# Eighteen rounds of swaps in a nanobody

The target is an alpha-galactosidase NEW3 domain-containing protein from Lentisphaerota.

Target sequence: MKTLIAICMMMTLITASGCWSSTSSQGGIVAADETFSITVPSSSTIKQGEVATVAVTLNRGAAFKQDVQVDIKADGISVTPKYIMVKASEKPEAKVQISVAKDAALGDYIVNVKATPATGKSASTACTVKVVSP

Starting nanobody, numbered sequentially along the chain: EVQLVESGGGVVQPGGSLRLSCAASGFTFSDYDMYWYRQAAGIERELIATIFDDGIPSYVDSVKGRFTISRDNSENTMYLQMNSLRAEDTGLYYCARSISLYNSPLYWGQGTLVTVSS

Folding the sequences together gives this model.
């Protein structure tokens, strides 16, 4: 019994790359091989009245040199910042703070992330935030 | 009343394909982002694909390259084309609509069962 439980926990830790899921979307100019993708965790669990940080990662293809405006939108929970400019010369990661009110309704919320270059297609992805009780 | 009705599930062998449909009614379909979730036995429901109101898709890593999400706004229907199916794709597949401006929880369909077994 204890050995099976420990194996399951160790297998979960060993497959840590599979324990954290992410969602992503590609944008840019595919015909010119000037592409990027935007990636967020597929889910996050946050208790009522708490705050969590979610990483938004911009993966640039080698030929993609543009600055990218990232817009973050949510309904029923608070996100900060709502806008981020990710410069071509800067690190490809931005952090978004998600604040859940003490009296927020329990359940699933969506945080939408849209990444827009000056030219080419935008990319959009979403994170599911599960609001639970303390 | 918002209604989402999934269909197209079934039993398929590994490597096979299925096409799921989500028929929507009771709202202006074209205004909303739409989602596919799946739930395996004993596991929490997971987001697997999103189709935004402007047609941009996104995917979780485990289905990227195998699944294709799409929408037909003239038919109020979202689709999930599932290729190269694996045993770990077995589960209930739900469509969901984005959160409204005033309501936090997603609207869910009833689910359609996909079983991948040899």
């Amino acid at each position: 019994m204890k050995t099976l439980i420990a194996i399951c926990m160790m297998m979960t830790l060993i497959t840590a790359s599979g324990c954290w899921s992410s969602t992503s979307s590609q944008g840019g100019i595919v015909a010119a091989d000037e592409t990027f993708s935007i990636t967020v965790p597929s889910s996050s669990t946050i208790k009522q009245g708490e705050v969590a940080t979610v990483a938004v990662t911009l993966n640039r293809g080698a030929a993609f040199k543009q600055d990218v405006q990232v817009d973050i939108k949510a309904d029923g929970i608070s996100v900060t910042p709502k806008y981020i400019m990710v410069k071509a010369s800067e690190k490809p990661e931005a952090k978004v703070q998600i604040s859940v009110a003490k009296d927020a309704a329990l359940g699933d919320y969506i945080v939408n992330v849209k990444a827009t270059p000056a030219t080419g297609k935008s990319a959009s992805t979403a994170c599911t935030v599960k609001v639970v009780s303390p | 009343e918002v209604q989402l009705v999934e269909s197209g599930g079934g039993v398929v062998q590994p490597g096979g394909s299925l096409r799921l449909s989500c028929a929507a009614s009771g709202f202006t379909f074209s205004d909303y982002d739409m989602y596919w979730y799946r739930q395996a036995a004993g596991i929490e429901r997971e987001l697997i694909a999103t189709i935004f109101d402007d047609g941009i898709p996104s995917y979780v890593d485990s289905v990227k390259g195998r699944f294709t999400i799409s929408r037909d706004n003239s038919e109020n229907t979202m689709y999930l084309q599932m290729n190269s199916l694996r045993a770990e794709d077995t589960g209930l597949y739900y469509c969901a609509r984005s959160i409204s401006l005033y309501n936090s929880p997603l609207y869910w369909g009833q689910g359609t069962l996909v079983t991948v077994s040899s």

All structures and binding effects here are predicted by computation, and none has been measured.

## Round 1: Asp54→Gly + Ser104→Met

What happens when the binder gives up an acid in CDR2 and takes a methionine in CDR3?

Predicted binding is weaker than for the starting design, which serves as the reference until a variant outranks it. Neither version can be placed reliably on the target, so no contact explains the difference. Both swaps are dropped.

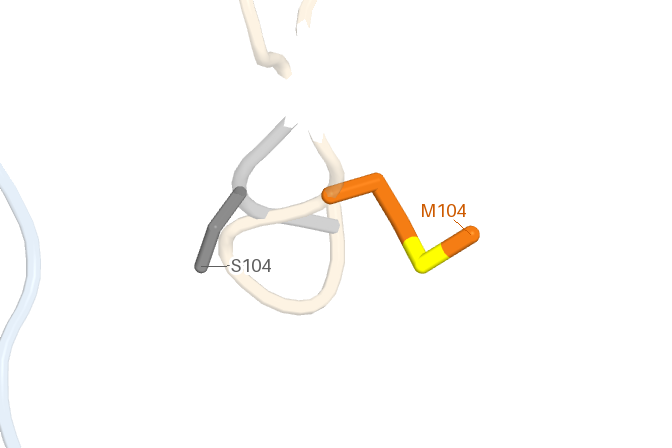
Ser104→Met, with the old binder overlaid on the new pose, the old side chain gray and the new one orange; target residues, blue in close-ups, are too distant to appear here. These views use one predicted model apiece and draw its polar contacts as dashes; the description keeps to bonds found in a majority of the models.

## Round 2: Ile56→Asn + Ser58→Asn

How does the binder fare with two asparagines in CDR2?

The predicted effect is negative. Small polar amides replace a branched hydrocarbon and a hydroxyl, but the binding geometry is uncertain both before and after, so the loss cannot be traced to a contact or to either swap. The starting design remains the reference.

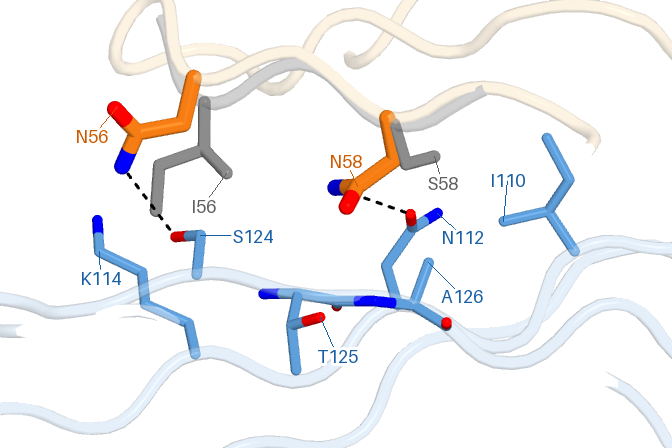
Ile56→Asn + Ser58→Asn, with the old binder overlaid on the new pose, near target Ile110, Asn112, Lys114 and Ser124 to Ala126.

## Round 3: Asp33→Asn + Pro57→Thr

What follows from neutralizing a CDR1 acid and replacing a CDR2 proline?

Predicted affinity rises sharply, and the binder now takes a well-defined position on the target. Its Asn33 only grazes target Asn112, while the backbone of its Thr57 hydrogen-bonds to target Ser25.

Proline restricts the backbone and has no amide hydrogen to donate, so its removal may let CDR2 settle against this target strand. Losing the charge at position 33 could also help, and the two effects cannot be separated. Both swaps enter the reference.

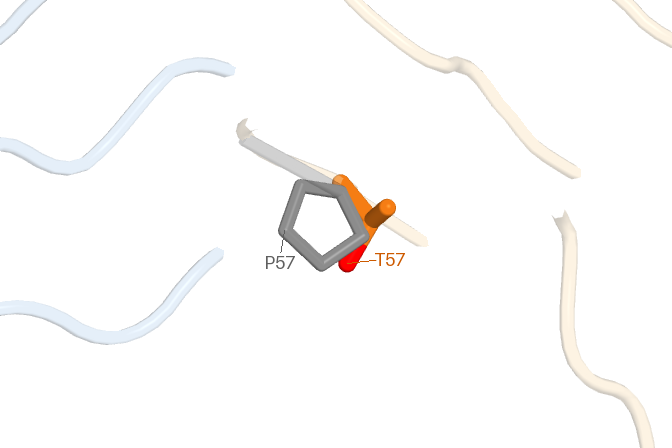
Pro57→Thr, with no target residue near enough to be drawn.

## Round 4: Ile56→Leu + Leu106→Asn

What comes of pairing an isomer swap in CDR2 with a polar replacement for a CDR3 leucine?

The pair is computed to be unfavorable. Binder Leu56 still rests against target Ser122, Ala123 and Ser124, and also reaches Lys121. Binder Leu106, however, lies against target Asp108, Tyr109 and Ile110 and shares a backbone hydrogen bond with Asp108, whereas Asn106 holds no lasting contact.

The salt bridge from binder Glu44 to target Lys130 also goes, as does the contact of binder Pro105 with target Gly107. Lost hydrophobic packing at position 106 is the likelier cause, though it is not isolated. Neither swap is kept.

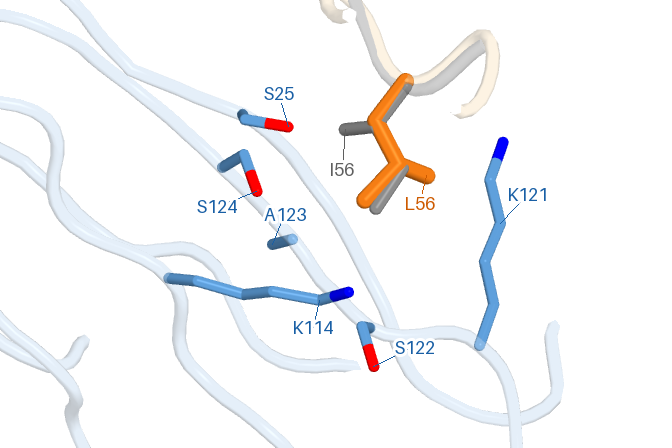
Ile56→Leu beside target Ser25, Lys114 and Lys121 to Ser124.

## Round 5: Ser58→Tyr + Ile99→His

How do aromatic rings at these CDR2 and CDR3 positions affect the binder?

Predicted binding is far weaker. In the reference, binder Ser58 sits against target Ser25 and Thr125, and binder Ile99 just brushes target Asp75. With the swaps, the complex has no dependable geometry. A tyrosine may be too large for the space that serine occupies, although the histidine could share responsibility. The reference stands.

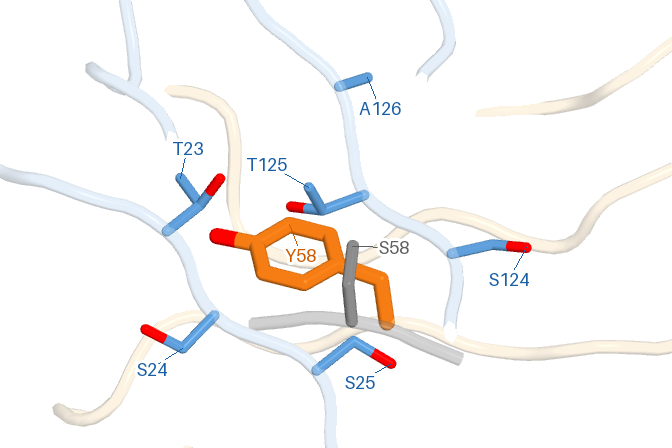
Ser58→Tyr with target Thr23 to Ser25 and Ser124 to Ala126.

## Round 6: Tyr59→Thr

Does it matter if this CDR2 tyrosine shrinks to threonine?

It does: predicted affinity falls. Either residue makes a main-chain hydrogen bond with the backbone of target Ser24, so the contacts do not account for the result. Tyr59 stays.

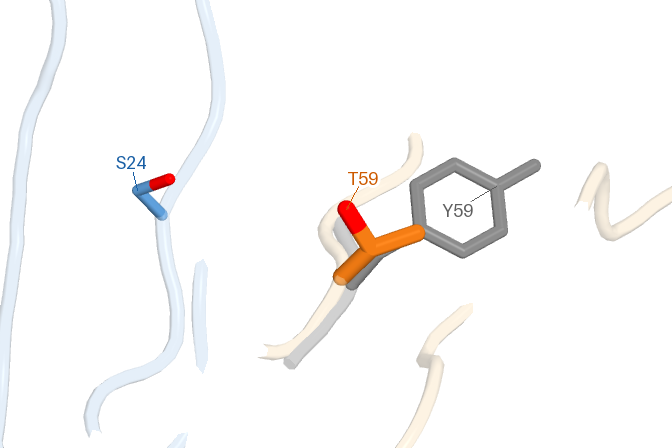
Tyr59→Thr next to target Ser24.

## Round 7: Phe52→Asp + Ile99→Lys

What is the effect of turning two hydrophobic residues, in CDR2 and CDR3, into charged ones?

The pair is predicted to strengthen binding. Binder Phe52 lies against target Asn112, Ser124 and Thr125. Asp52 keeps the Ser124 contact, adds a hydrogen bond to it and forms a salt bridge with target Lys114. Binder Lys99 meets target Asp75 more fully than isoleucine does.

Elsewhere, binder Asn33 gains a hydrogen bond to target Asn112, while binder Val60, Asp61 and Lys64 lose contacts with target Thr23, Ser22 and Ser24, respectively. Each new charge lies near an opposite one, which plausibly helps, but neither swap can take the credit alone. Both are carried forward.

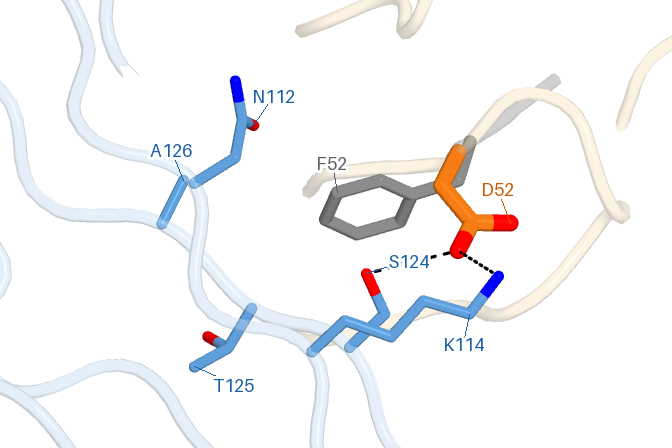
Phe52→Asp among target Asn112, Lys114 and Ser124 to Ala126.

## Round 8: Ile56→Tyr + Thr57→Ala

What if one CDR2 side chain grows while its neighbor shrinks?

The predicted effect is strongly negative. Binder Tyr56 keeps target Ser122 but trades isoleucine's contacts with Ala123 and Ser124 for Lys114 and Lys121. Binder Ala57 retains the backbone hydrogen bond to target Ser25.

The binder's CDR3 changes too: Ser104 gains contacts with target Tyr109 and Ile110, but Lys99 leaves target Asp75, and Pro105 leaves target Ala105 and Gly107. The bulky ring may shift the whole binder, though the loss of threonine could also matter. Both swaps are discarded.

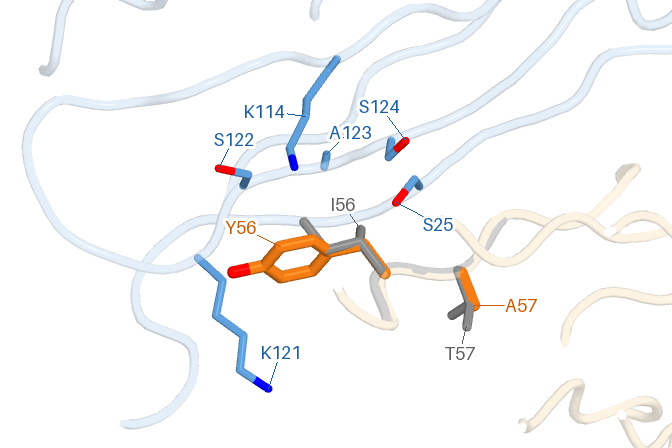
Ile56→Tyr + Thr57→Ala near target Ser25, Lys114 and Lys121 to Ser124.

## Round 9: Pro105→Arg

How does arginine compare with proline in CDR3?

The swap is computed to be favorable. Binder Arg105 keeps proline's contacts with target Ala105 and Tyr109 but not Gly107. The gains appear next door, where binder Ser104 now nestles against target Ala74 and hydrogen-bonds to the backbone of target Asp75 through both its main chain and its hydroxyl. Binder Lys99 loses target Asp75, and binder Leu106 loses target Tyr109.

Since arginine forms no salt bridge, the benefit probably comes from freeing the loop of proline's constraint. Arg105 joins the reference.

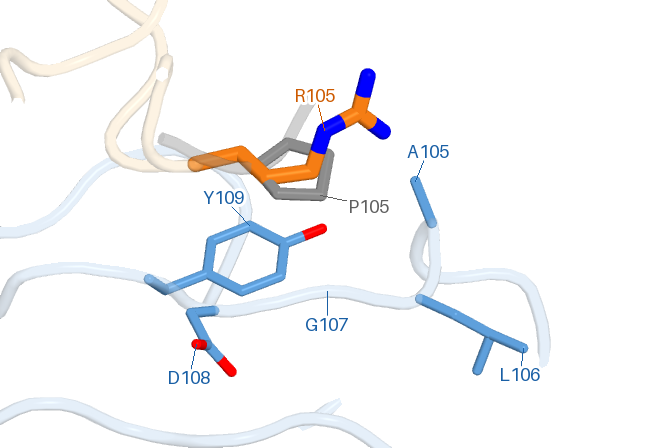
Pro105→Arg along target Ala105 to Tyr109.

## Round 10: Thr50→Ser

What is a methyl group worth at the start of CDR2?

Predicted affinity is essentially unchanged. Binder Thr50 only skims target Ser124, Thr125 and Ala126, and serine skims the first two. Such light contact seems to contribute little. The reference keeps Thr50.

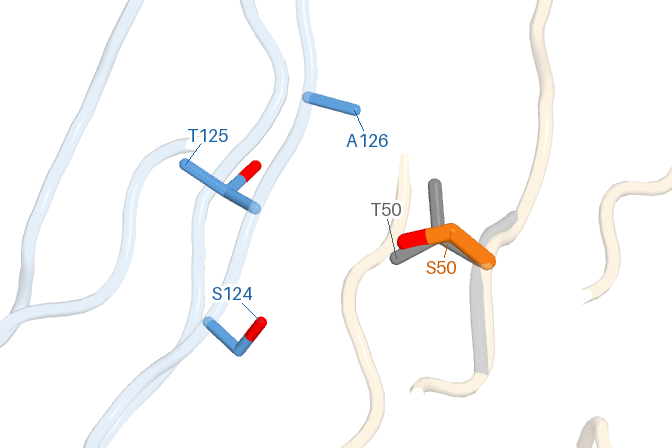
Thr50→Ser facing target Ser124, Thr125 and Ala126.

## Round 11: Ser58→Thr

And what does adding a methyl group do farther along CDR2?

It is predicted to weaken binding. Like serine, binder Thr58 fits against target Ser25 and Thr125 and hydrogen-bonds to Thr125. It even adds a hydrogen bond to the backbone of target Ser24, so the contacts alone do not explain the loss. A branched side chain may be awkward in this tight space between target strands. Ser58 is retained.

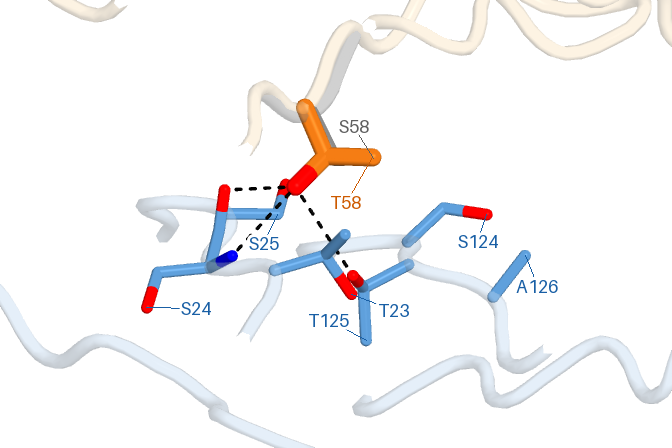
Ser58→Thr with target Thr23 to Ser25 and Ser124 to Ala126.

## Round 12: Asp52→Phe + Asn103→Asp

What happens when phenylalanine returns to CDR2 and an acid enters CDR3?

The predicted effect is neutral. Binder Phe52 gives up the salt bridge to target Lys114 and the hydrogen bond to Ser124, and instead covers target Asn112, Ser124 and Thr125. Binder position 103 stays faintly in touch with target Asp75 and loses its slight contact with Tyr109.

Ring packing may substitute for the polar bonds, or the two swaps may offset each other. Either reading cautions against crediting round 7 to the salt bridge alone. The reference is unchanged.

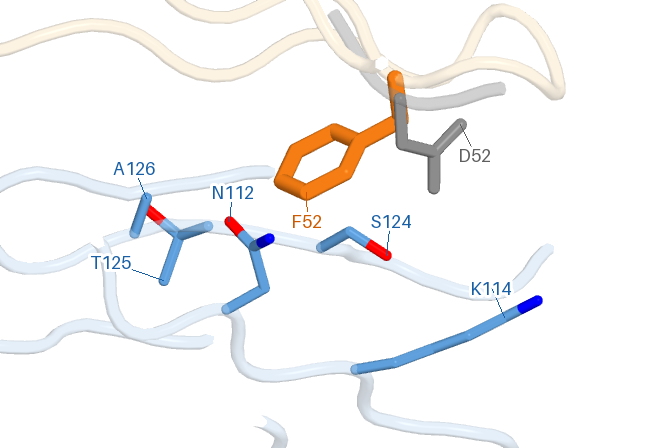
Asp52→Phe among target Asn112, Lys114 and Ser124 to Ala126.

## Round 13: Ser58→Pro + Arg105→Ser

How does the binder respond to a proline in CDR2 and a shorter side chain in CDR3?

Predicted affinity falls. Binder Pro58 touches target Thr23, Ser24, Ser25 and Ser124 but lacks serine's contact and hydrogen bond with Thr125. Binder Ser105 keeps target Tyr109 and loses Ala105.

Binder Asp52 also loses its bonds to target Lys114 and Ser124, and binder Ile56 parts from target Ala123. This spread of losses through CDR2 suggests that proline distorts the loop, though Ser105 may contribute. Neither swap is adopted.

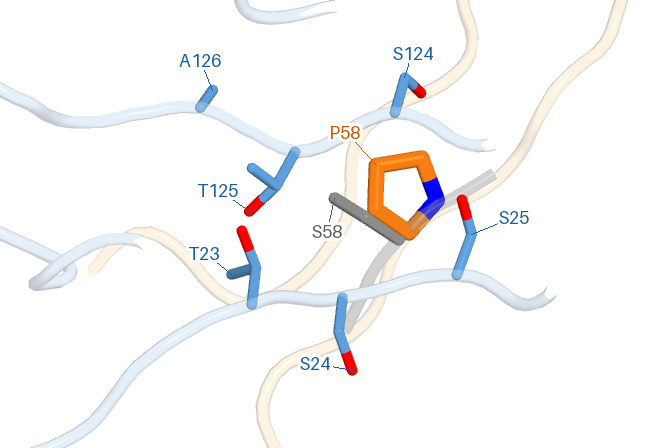
Ser58→Pro with target Thr23 to Ser25 and Ser124 to Ala126.

## Round 14: Leu101→Ile + Arg105→Tyr

What do a leucine isomer and a new aromatic ring do in CDR3?

Predicted binding stays about level. Binder Leu101 is only marginally in contact with target Lys73 and Asp75, whereas Ile101 makes a backbone hydrogen bond to Lys73. Binder Tyr105 adds target Leu106 and Gly107 to arginine's contacts and hydrogen-bonds to that leucine's backbone.

The binder's own Leu106 regains target Tyr109, while its Ser104 loses target Ala74. A broader footprint thus need not raise predicted affinity, and the swaps are not carried forward.

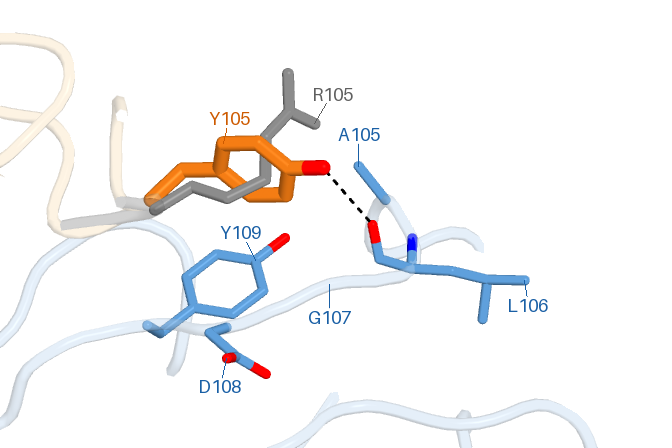
Arg105→Tyr along target Ala105 to Tyr109.

## Round 15: Asp31→Leu + Arg105→Leu

What if leucines replace charged residues in CDR1 and CDR3?

The pair is computed to be neutral. Binder position 31 has no persistent target contact with either side chain. Binder Leu105 holds target Tyr109 and exchanges Ala105 for Gly107, while binder Ser104 also comes to touch Tyr109. A positive charge at position 105 appears dispensable. The reference stays as it is.

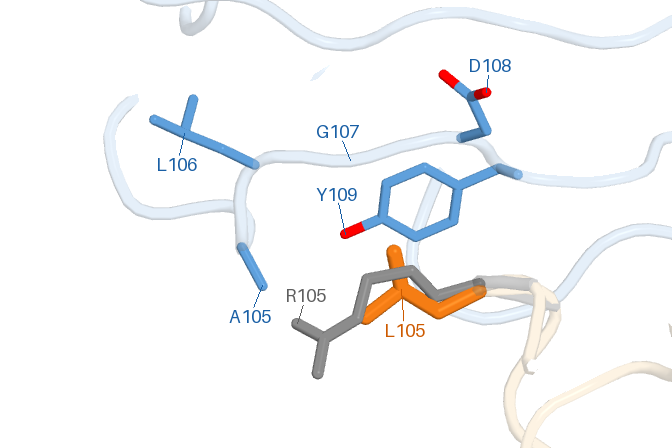
Arg105→Leu along target Ala105 to Tyr109.

## Round 16: Tyr102→His

How does a smaller, more polar ring perform in the middle of CDR3?

Predicted affinity hardly moves. Both binder residues make only glancing contact with target Asp75, which suggests that this position lies at the fringe of the interface. Tyr102 remains.

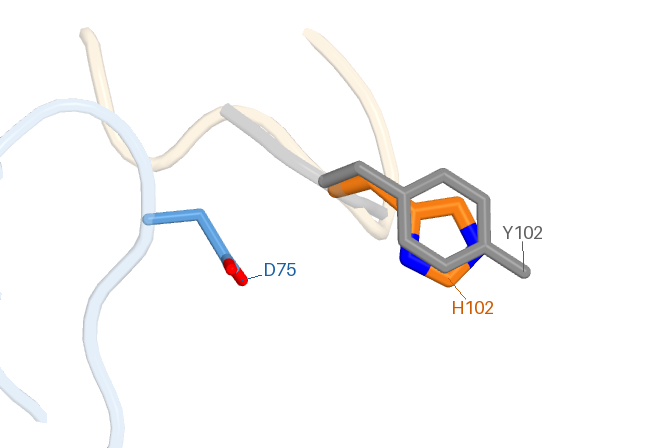
Tyr102→His near target Asp75.

## Round 17: Leu106→Phe

What results from enlarging this CDR3 residue while keeping it hydrophobic?

Predicted binding is weaker. Binder Phe106 touches target Asp108 and Ile110, as leucine does, and adds Tyr109, but the backbone hydrogen bond with Asp108 is gone. Binder Ser104 also loses its packing against target Ala74 and Ile110 and its main-chain bond with Ile110.

The larger ring probably pries the loop away from the target strand. Together with round 4, this suggests that size and hydrophobicity both matter here. Leu106 is kept.

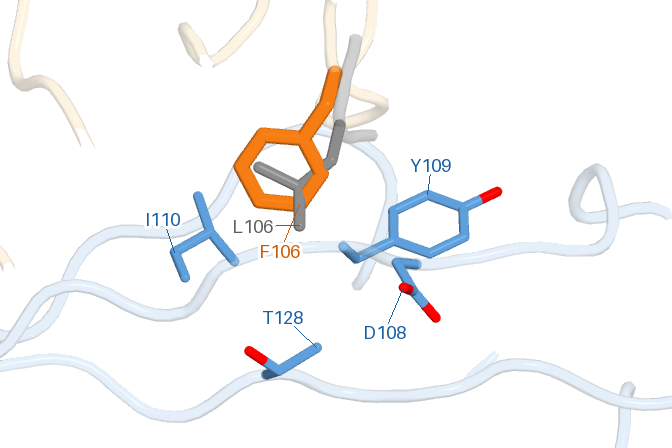
Leu106→Phe beside target Asp108, Tyr109, Ile110 and Thr128.

## Round 18: Tyr59→Gln + Arg105→Lys

What is the result of glutamine in CDR2 and a different basic residue in CDR3?

There is no appreciable change in predicted binding. Binder Gln59 preserves the backbone pairing with target Ser24. Binder Lys105 stays against target Tyr109, loses Ala105 and hydrogen-bonds to the backbone of target Leu106. In this combination at least, position 59 does not need a ring, so the cost in round 6 may reflect threonine's short, branched shape. The reference holds.

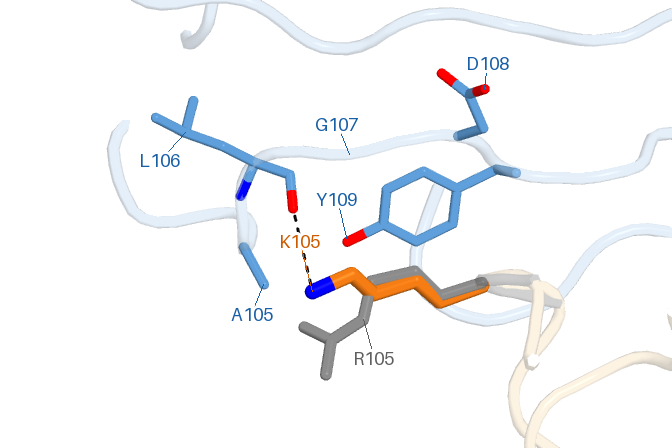
Arg105→Lys along target Ala105 to Tyr109.

## The resulting design and what the target wants

The best design is the reference set in round 9, which carries Asp33→Asn + Phe52→Asp + Pro57→Thr + Ile99→Lys + Pro105→Arg. Its predicted binding is far stronger than that of the start, and its interface is modelled with confidence.

Final sequence: EVQLVESGGGVVQPGGSLRLSCAASGFTFSDYNMYWYRQAAGIERELIATIDDDGITSYVDSVKGRFTISRDNSENTMYLQMNSLRAEDTGLYYCARSKSLYNSRLYWGQGTLVTVSS

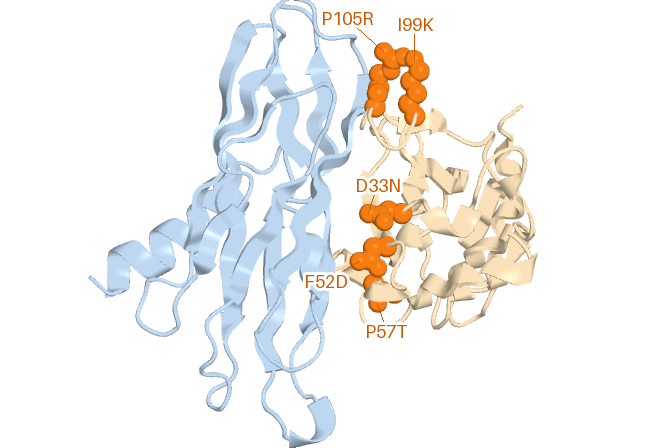
The whole final complex, with the target pale blue, the binder pale orange and the side chains that differ from the start as orange spheres.

The predictions favor a binder that lays its backbone along the target's strands. In CDR2, Thr57 and Tyr59 bond through their main chains to target Ser25 and Ser24. In CDR3, Ser104 pairs with target Ile110 and the loop residue Asp75, and Leu106 pairs with target Asp108. Unvaried binder residues complete the surface: Tyr35 meets target Ile110 and Asn112, while the framework's Tyr37 meets target Thr128, Leu47 meets target Thr23 and Ala126, Lys64 meets target Ser24, and Trp108 meets target Asp108.

Among binder side chains, the clearest predicted preferences are a small serine at 58 and an aliphatic leucine at 106. Isoleucine looks suitable at 56, although it is only varied alongside other swaps. Asp52 and Asp54 complement target Lys114, but phenylalanine at 52 does about as well when paired with Asp103. Position 105 accepts arginine and, in paired swaps, lysine, leucine or tyrosine against target Tyr109. Peripheral positions 31, 50 and 101 to 103 tolerate the changes tried.

The predictions argue against proline at 105 and probably at 57 and 58, bulky or branched residues at 58, threonine at 59, and phenylalanine or probably a small polar residue at 106. They favor keeping the backbone hydrogen bonds of both loops intact over simply adding side-chain contacts.